# Designing a nanobody against a thioredoxin domain-containing protein

The target is a thioredoxin domain-containing protein from the Terrabacteria group.

Target sequence: MTEYPKKDFTTGRSIVLLYGGYQNNCNITLSMLYDIEKRHSNINFIKVNTSKYYKVKEKYQIHILPTILYFRDGNLIDKLKGPFNYHQIEQMIQRS

Starting nanobody, numbered sequentially along the chain: EVQLVESGGGLVQAGGSLRLSCVASGITLSDEDLAWYRQPPGNERDWVATIEGTSLDYADSVKGRFTVSRDNAKNTLYLQMNSLEPEDTATYYCWDVDEVIWGQGTLVTVSS

Structure prediction before any mutation:
């Protein structure tokens, strides 16, 4: 996964993990997303540190962390509030 | 309303130089973390550089050739591009990383 802003989420399909510095679930979520990324080379997997880029939470009205946002061509098309499982993430990808 | 407007693109020969400008309105650029991206014809948008406070970071492909700066009095972000190569041909976008907004882009064409 790429750390924002070294990859943007405005082109193509993007899975964006919003995380905070005090969220203790991050390692499990990251491991799961790394595995999913290997099977979806046509999707950009991006992580955003919202302790640093806190306005990203405000822009998309996110109040619970971690949260996964799913974008297509810069449009937010789905959200998944944590905690996650593998099936939920794959279903989100398949639905769009 | 927050707007970013890029300018300064054009046609330049390989080895040449060009300076891009990004003028902001509705925000104070000195308070923001900013980036340049580029989109080569028919390709995905690529990260070029980031300026965060006094911290600068560059993509390996442009390091040593491109320089980011800002002029707070003019509320303007700059990208100085030197030793241009045909591979630098792209539409260049100014990006406010904190607000998640971008401009319309300015086209740079580098001929060999």
């Amino acid at each position: 996964m790429t750390e924002y802003p070294k990859k943007d989420f405005t082109t193509g399909r993007s899975i964006v993990l919003l995380y905070g510095g005090y969220q203790n679930n991050c390692n499990i979520t990251l491991s799961m997303l790394y595995d999913i990324e290997k099977r979806h080379s046509n999707i950009n997997f991006i992580k955003v540190n919202t302790s640093k880029y806190y306005k990203v939470k405000e822009k998309y009205q996110i109040h619970i962390l971690p949260t996964i946002l799913y974008f297509r061509d810069g449009n937010l098309i789905d959200k998944l509030k944590g905690p996650f499982n593998y099936h939920q993430i794959e279903q989100m990808i398949q639905r769009s | 309303e927050v707007q970013l407007v890029e300018s300064g693109g054009g046609l330049v020969q390989a080895g040449g130089s060009l300076r891009l400008s990004c003028v902001a309105s509705g925000i104070t650029l000195s308070d923001e973390d900013l980036a340049w991206y580029r989109q080569p014809p028919g390709n995905e948008r690529d990260w070029v550089a980031t300026i965060e406070g006094t911290s600068l970071d560059y993509a390996d492909s442009v390091k040593g050739r491109f320089t980011v700066s800002r002029d707070n009095a003019k509320n303007t972000l700059y990208l100085q591009m030197n030793s241009l190569e045909p591979e630098d041909t792209a539409t260049y976008y100014c990006w406010d990383v904190d607000e998640v907004i971008w401009g319309q882009g300015t086209l740079v064409t580098v001929s060999s």

All structures here are computed models of the target with its binder, so every binding outcome is a prediction rather than a measurement.

## CDR3 and the target's aromatic residues

The first design carries D57T/W95V/V100D, and its predicted affinity is far lower than that of the starting nanobody, which remains the template. In the template, binder D57 forms a salt bridge with target K6. Binder W95 hydrogen-bonds to target Y4 and rests against D8 and T10, while binder V100 lies against target F9 and K59. The variant cannot be placed reliably on the target. Losing a charge pair, shrinking a large ring and putting an acid beside F9 could each contribute.

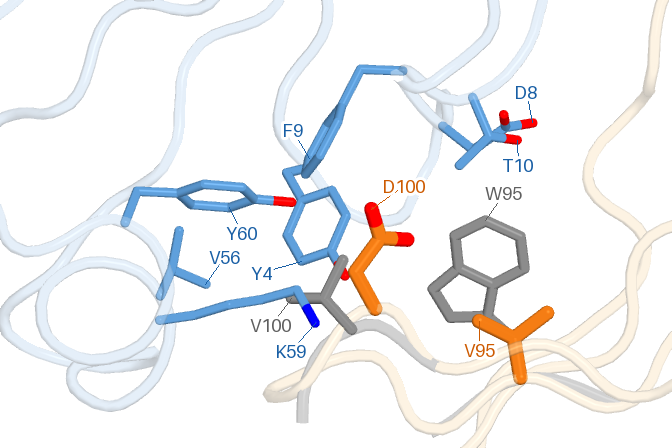
V100D and W95V are laid onto the template's pose near target Y4, D8, F9 and T10, with old side chains gray, new ones orange and target residues blue. Throughout, dashed lines are the polar contacts of just the one model drawn; the discussion ignores those that don't recur across predictions.

With V97T/D98T/V100Y, the modelled interaction gets much weaker, and no dependable pose emerges. In the template, binder V97 fits against target Y4, P5 and Y53, and its backbone hydrogen-bonds to Y4. Binder D98 only grazes the target. Threonine is about the size of valine but brings a hydroxyl among these rings, and tyrosine adds both bulk and a hydroxyl at position 100. Either may be costly.

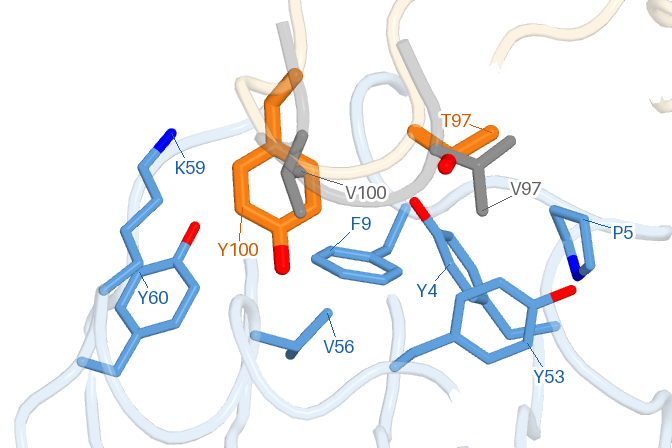
V100Y and V97T are shown with target Y4, P5, F9, Y53 and K59.

D33E/V100F/I101F leaves predicted affinity about the same. Binder E33 gains a salt bridge with target K52 and a hydrogen bond to Y53. Binder F100 keeps valine's contacts and also reaches target Y4 and V56, whereas F101 finds no lasting partner. Meanwhile, binder E52 loses its hydrogen bond to target Y53, and binder R45 its salt bridge with target D8. Gains and losses may cancel, and the template is unchanged.

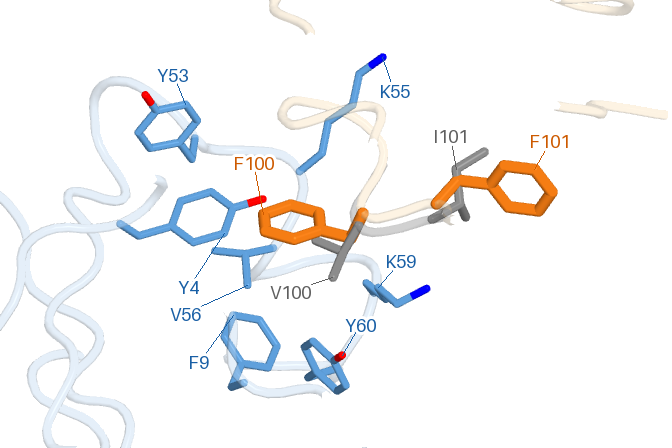
V100F and I101F are shown near target Y4, F9, V56 and K59.

V100Y alone makes the modelled interaction much weaker, leaving no reliable pose in which to assess the former contacts with target F9 and K59. This replacement could therefore account for the second design's result by itself. Since phenylalanine is accommodated here, albeit alongside other replacements, the likely difficulty is tyrosine's hydroxyl, which lengthens the side chain and needs a polar partner.

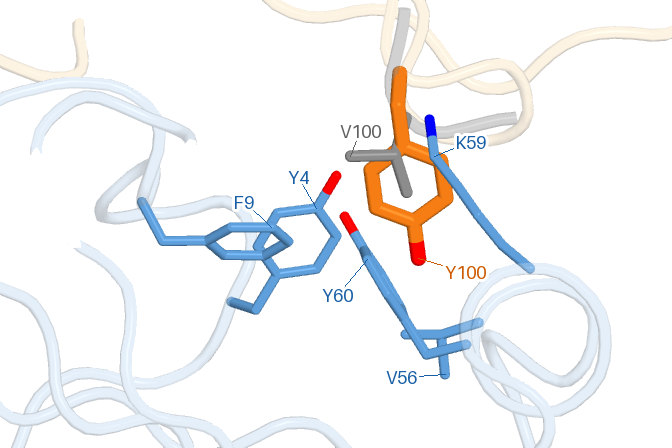
V100Y is shown among target Y4, F9, V56, K59 and Y60.

E99D has little effect on predicted affinity. The shorter acid preserves the salt bridge with target K55, and the binder's backbone at this position gains a hydrogen bond to target K59. Lysine is long and flexible, so it can probably meet either acid. The template keeps E99.

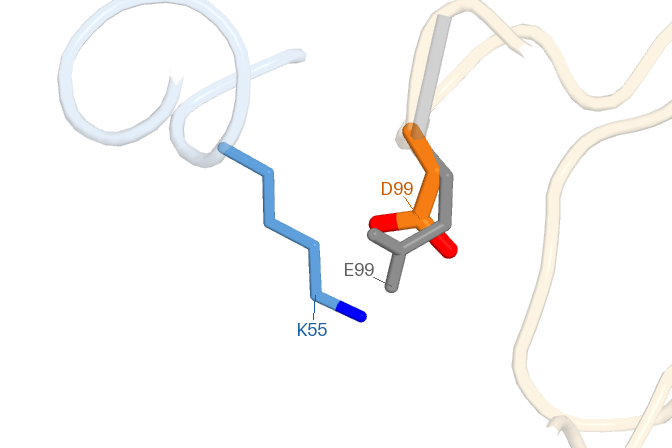
E99D is shown beside target K55.

## CDR2 and the lysines it faces

Predicted affinity is much lower with D57W. The replacement removes the acid that pairs with target K6, and the model no longer settles on a convincing complex. Lost charge attraction and the bulk of tryptophan are both plausible causes, and this design cannot separate them.

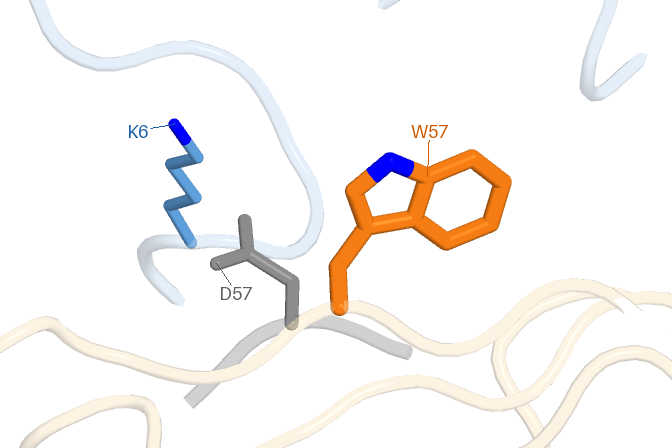
D57W is shown beside target K6.

For E52M, the modelled interaction also gets much weaker. Binder E52 forms a salt bridge with target K52 and a hydrogen bond to target Y53. Methionine is similar in length but cannot reproduce these polar contacts, and the variant has no trustworthy pose. A purely nonpolar side chain may suit this spot poorly, although that does not establish a need for an acid.

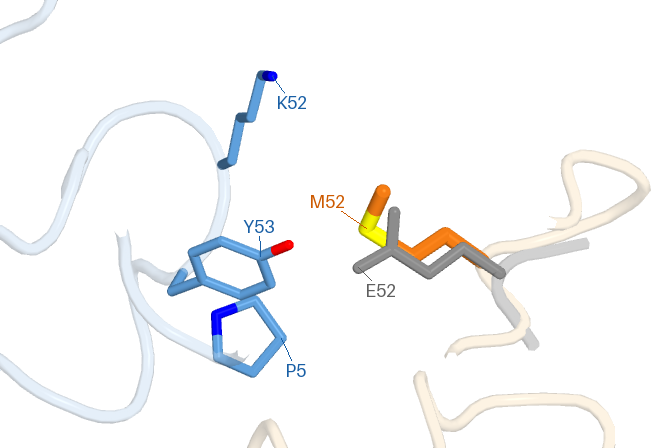
E52M is shown near target P5, K52 and Y53.

D33S/E52V/V100E gives far lower predicted affinity, again without a reliable pose. In the template, binder D33 only brushes target Y53, so the other replacements are the likelier causes. Valine puts another nonpolar side chain opposite target K52, and glutamate puts a charge where binder V100 meets target F9. The starting nanobody is still the template.

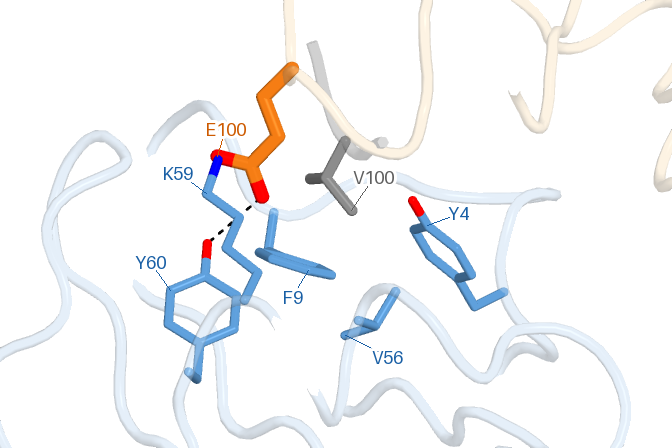
V100E is shown among target Y4, F9, V56, K59 and Y60.

## The base of CDR3 and the CDR1 edge

With W95F, the modelled interaction gets stronger. Binder F95 lies against target Y4, giving up tryptophan's hydrogen bond to that residue and its contacts with D8 and T10. Binder W102 now reaches target D8, while binder R45 loses its links to D8 and T10. These changes do not readily explain the gain, though the smaller ring may let the surfaces sit together more comfortably. This design becomes the template.

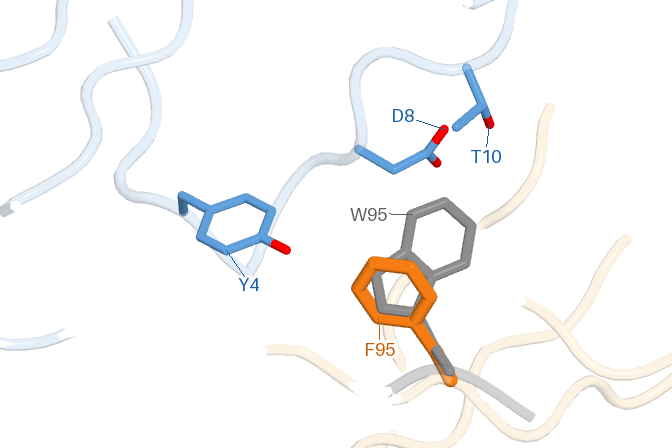
W95F is shown with target Y4, D8 and T10.

T50S/F95Y/D98G lowers predicted affinity. Binder Y95 restores a hydrogen bond to target Y4, and position 50 remains in marginal contact with target P5. Binder G98, which has no side chain, only skims target K55. Elsewhere, binder E32 loses its salt bridge with K55, and binder V100 no longer rests on target F9. Glycine may loosen CDR3, or the added hydroxyl may shift it, but neither is tested alone. The template keeps none of these replacements.

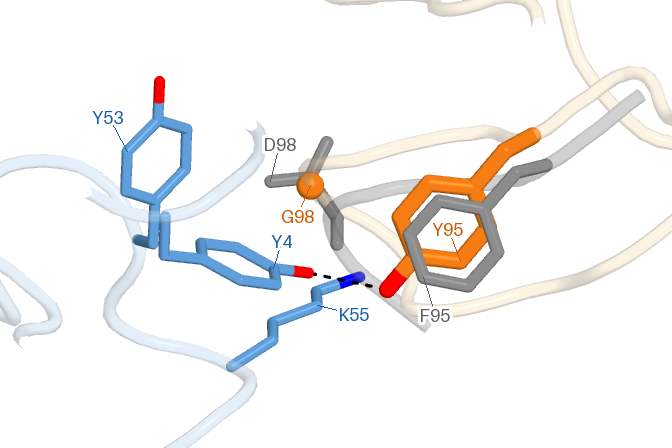
F95Y and D98G are shown near target Y4, Y53 and K55.

Predicted affinity is higher with D33N. Where aspartate only brushes target Y53, asparagine settles against it. The two side chains are almost the same shape, so the likely benefit is that a neutral amide is easier than a charged group to shield from water beside an aromatic ring. N33 joins F95 in the template.

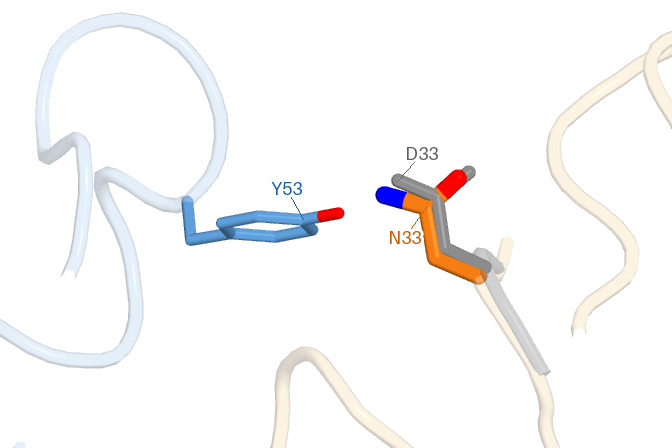
D33N is shown beside target Y53.

E32D/E52Y/D98E leaves the modelled interaction about as strong as before. Binder D32 retains the salt bridge with target K55. Binder Y52 gives up glutamate's salt bridge and hydrogen bond but lies against target K52 and Y53. Binder E98 keeps contact with target K55, adds a hydrogen bond to its backbone and reaches Y53. The charge at position 52 thus appears dispensable, at least in this combination. The template stays as it is.

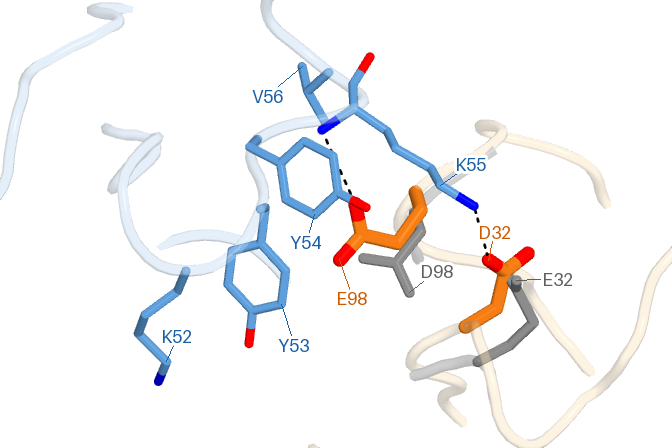
D98E and E32D are shown near target K52, Y53 and K55.

## The CDR loops around target Y4, P5 and Y53

On its own, V97L makes no appreciable difference to predicted affinity. Like valine, leucine fits against target Y4, P5 and Y53 and keeps the backbone hydrogen bond to Y4, although binder W102 loses contact with target T10. The site seems to have room for a slightly longer aliphatic side chain without rewarding it. The template retains V97.

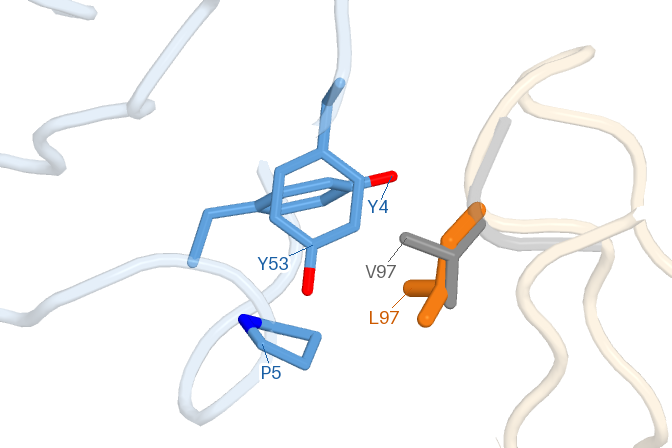
V97L is shown with target Y4, P5 and Y53.

The modelled interaction gets stronger with E52S/V97L/V100I. Binder S52 makes only glancing contact with target K52 and Y53, while L97 and I100 keep the partners of the valines they replace. Binder T50 now rests on target P5 and binder F95 reaches target T10, but binder E99 loses its salt bridge with target K55. A small polar residue at 52 and fuller nonpolar side chains may allow a closer fit. Since V97L alone changes little, the gain probably involves the other replacements or the combination. All three enter the template.

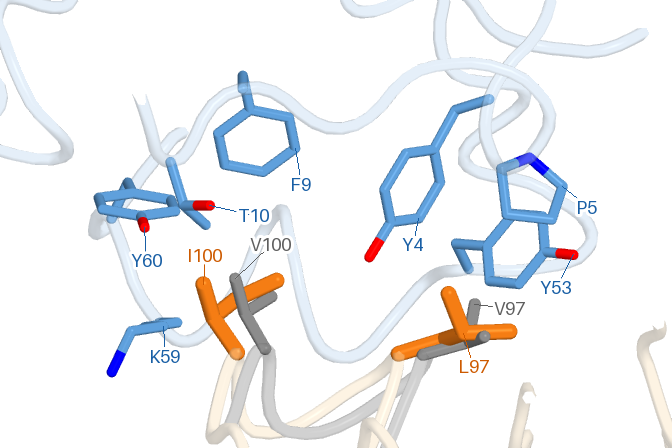
V97L and V100I are shown with target Y4, P5, F9, Y53 and K59.

L97Y sends predicted affinity far lower. In the template, binder L97 sits among target Y4, P5 and Y53, and with tyrosine the model finds no reliable arrangement. A space that takes valine or leucine is probably too tight for a rigid ring with a hydroxyl. Crowding here could also disturb the backbone hydrogen bond to Y4.

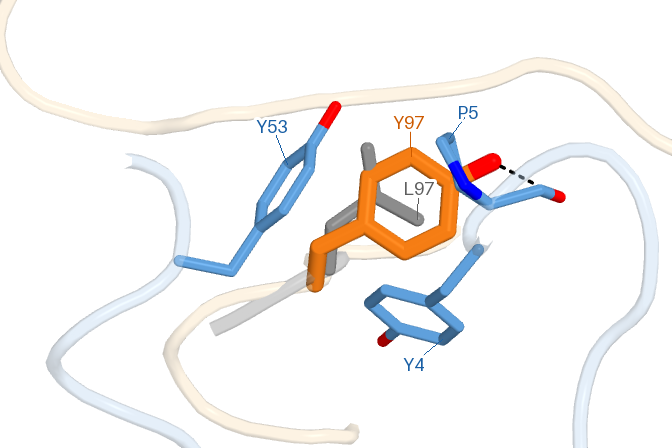
L97Y is shown with target Y4, P5 and Y53.

With D31Q, predicted affinity is essentially unchanged. Both aspartate and glutamine make only fleeting contact with target K55, so this CDR1 position appears too peripheral for its charge to matter much. The template keeps D31.

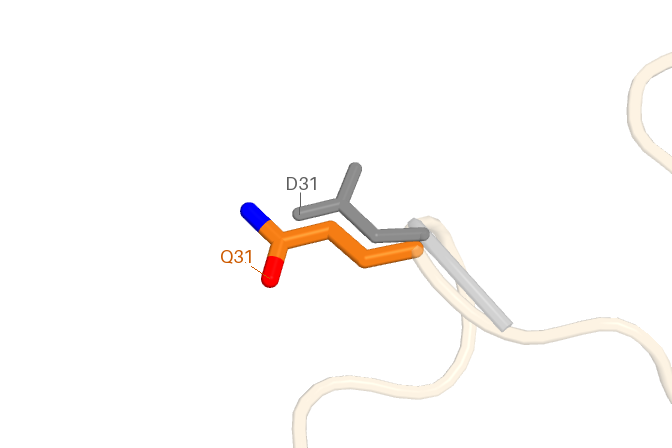
D31Q is shown with no target residue close enough to be drawn.

D57E/F95L/L97Y makes the modelled interaction much weaker and yields no dependable pose. In the current template, binder D57 only grazes target K6, F95 lies against target Y4 and T10, and L97 against target Y4, P5 and Y53. Because L97Y alone causes a similarly large drop, this design says little about the other two replacements. The template is unchanged.

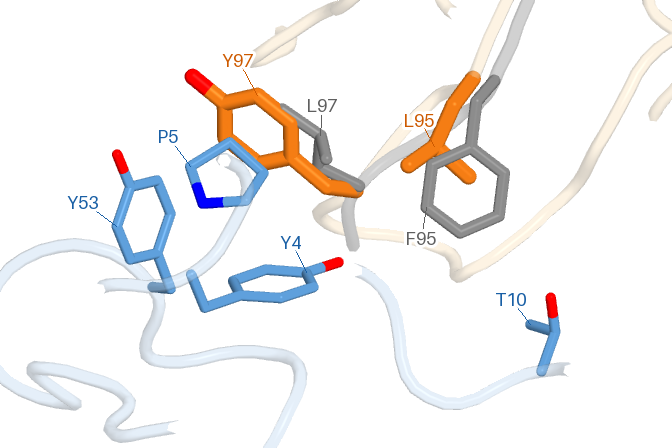
L97Y and F95L are shown with target Y4, P5, T10 and Y53.

## What the target asks of a binder

The best design overall carries D33N/E52S/W95F/V97L/V100I. Its predicted affinity is far higher than that of the starting nanobody, and its interface is modelled with confidence.

Final sequence: EVQLVESGGGLVQAGGSLRLSCVASGITLSDENLAWYRQPPGNERDWVATISGTSLDYADSVKGRFTVSRDNAKNTLYLQMNSLEPEDTATYYCFDLDEIIWGQGTLVTVSS

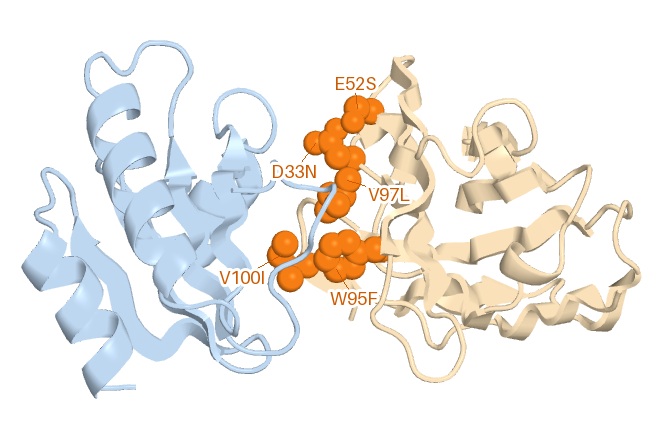
The whole final complex is shown with the target pale blue, the binder pale orange and the side chains that differ from the start as orange spheres.

The predictions favor a closely fitting, nonpolar CDR3. At binder position 95, phenylalanine is preferred to tryptophan against target Y4. Position 97 suits valine or leucine against target Y4, P5 and Y53, with its backbone hydrogen-bonded to Y4. Position 100, facing target F9 and K59, takes valine or isoleucine and appears to tolerate phenylalanine.

Around this core, the predictions favor neutral asparagine at binder position 33 beside target Y53. Position 52 accepts serine or tyrosine in combination with other replacements, so its salt bridge seems optional. Charge pairs persist between binder E32 and target K55, and between binder E44 and target K7. The binder's framework also contributes, with Y37, W47 and W102 covering the target loop from P5 to T10, though none of these framework positions is varied.

The clearest replacements to avoid, each predicted to weaken binding greatly on its own, are tyrosine at 97 or 100, methionine at 52 and tryptophan at 57. Acids at 100 and aliphatic residues at 95 are also suspect, but they appear only in combinations. Across these models, a side chain's fit is a better guide than the addition of another hydrogen bond or salt bridge.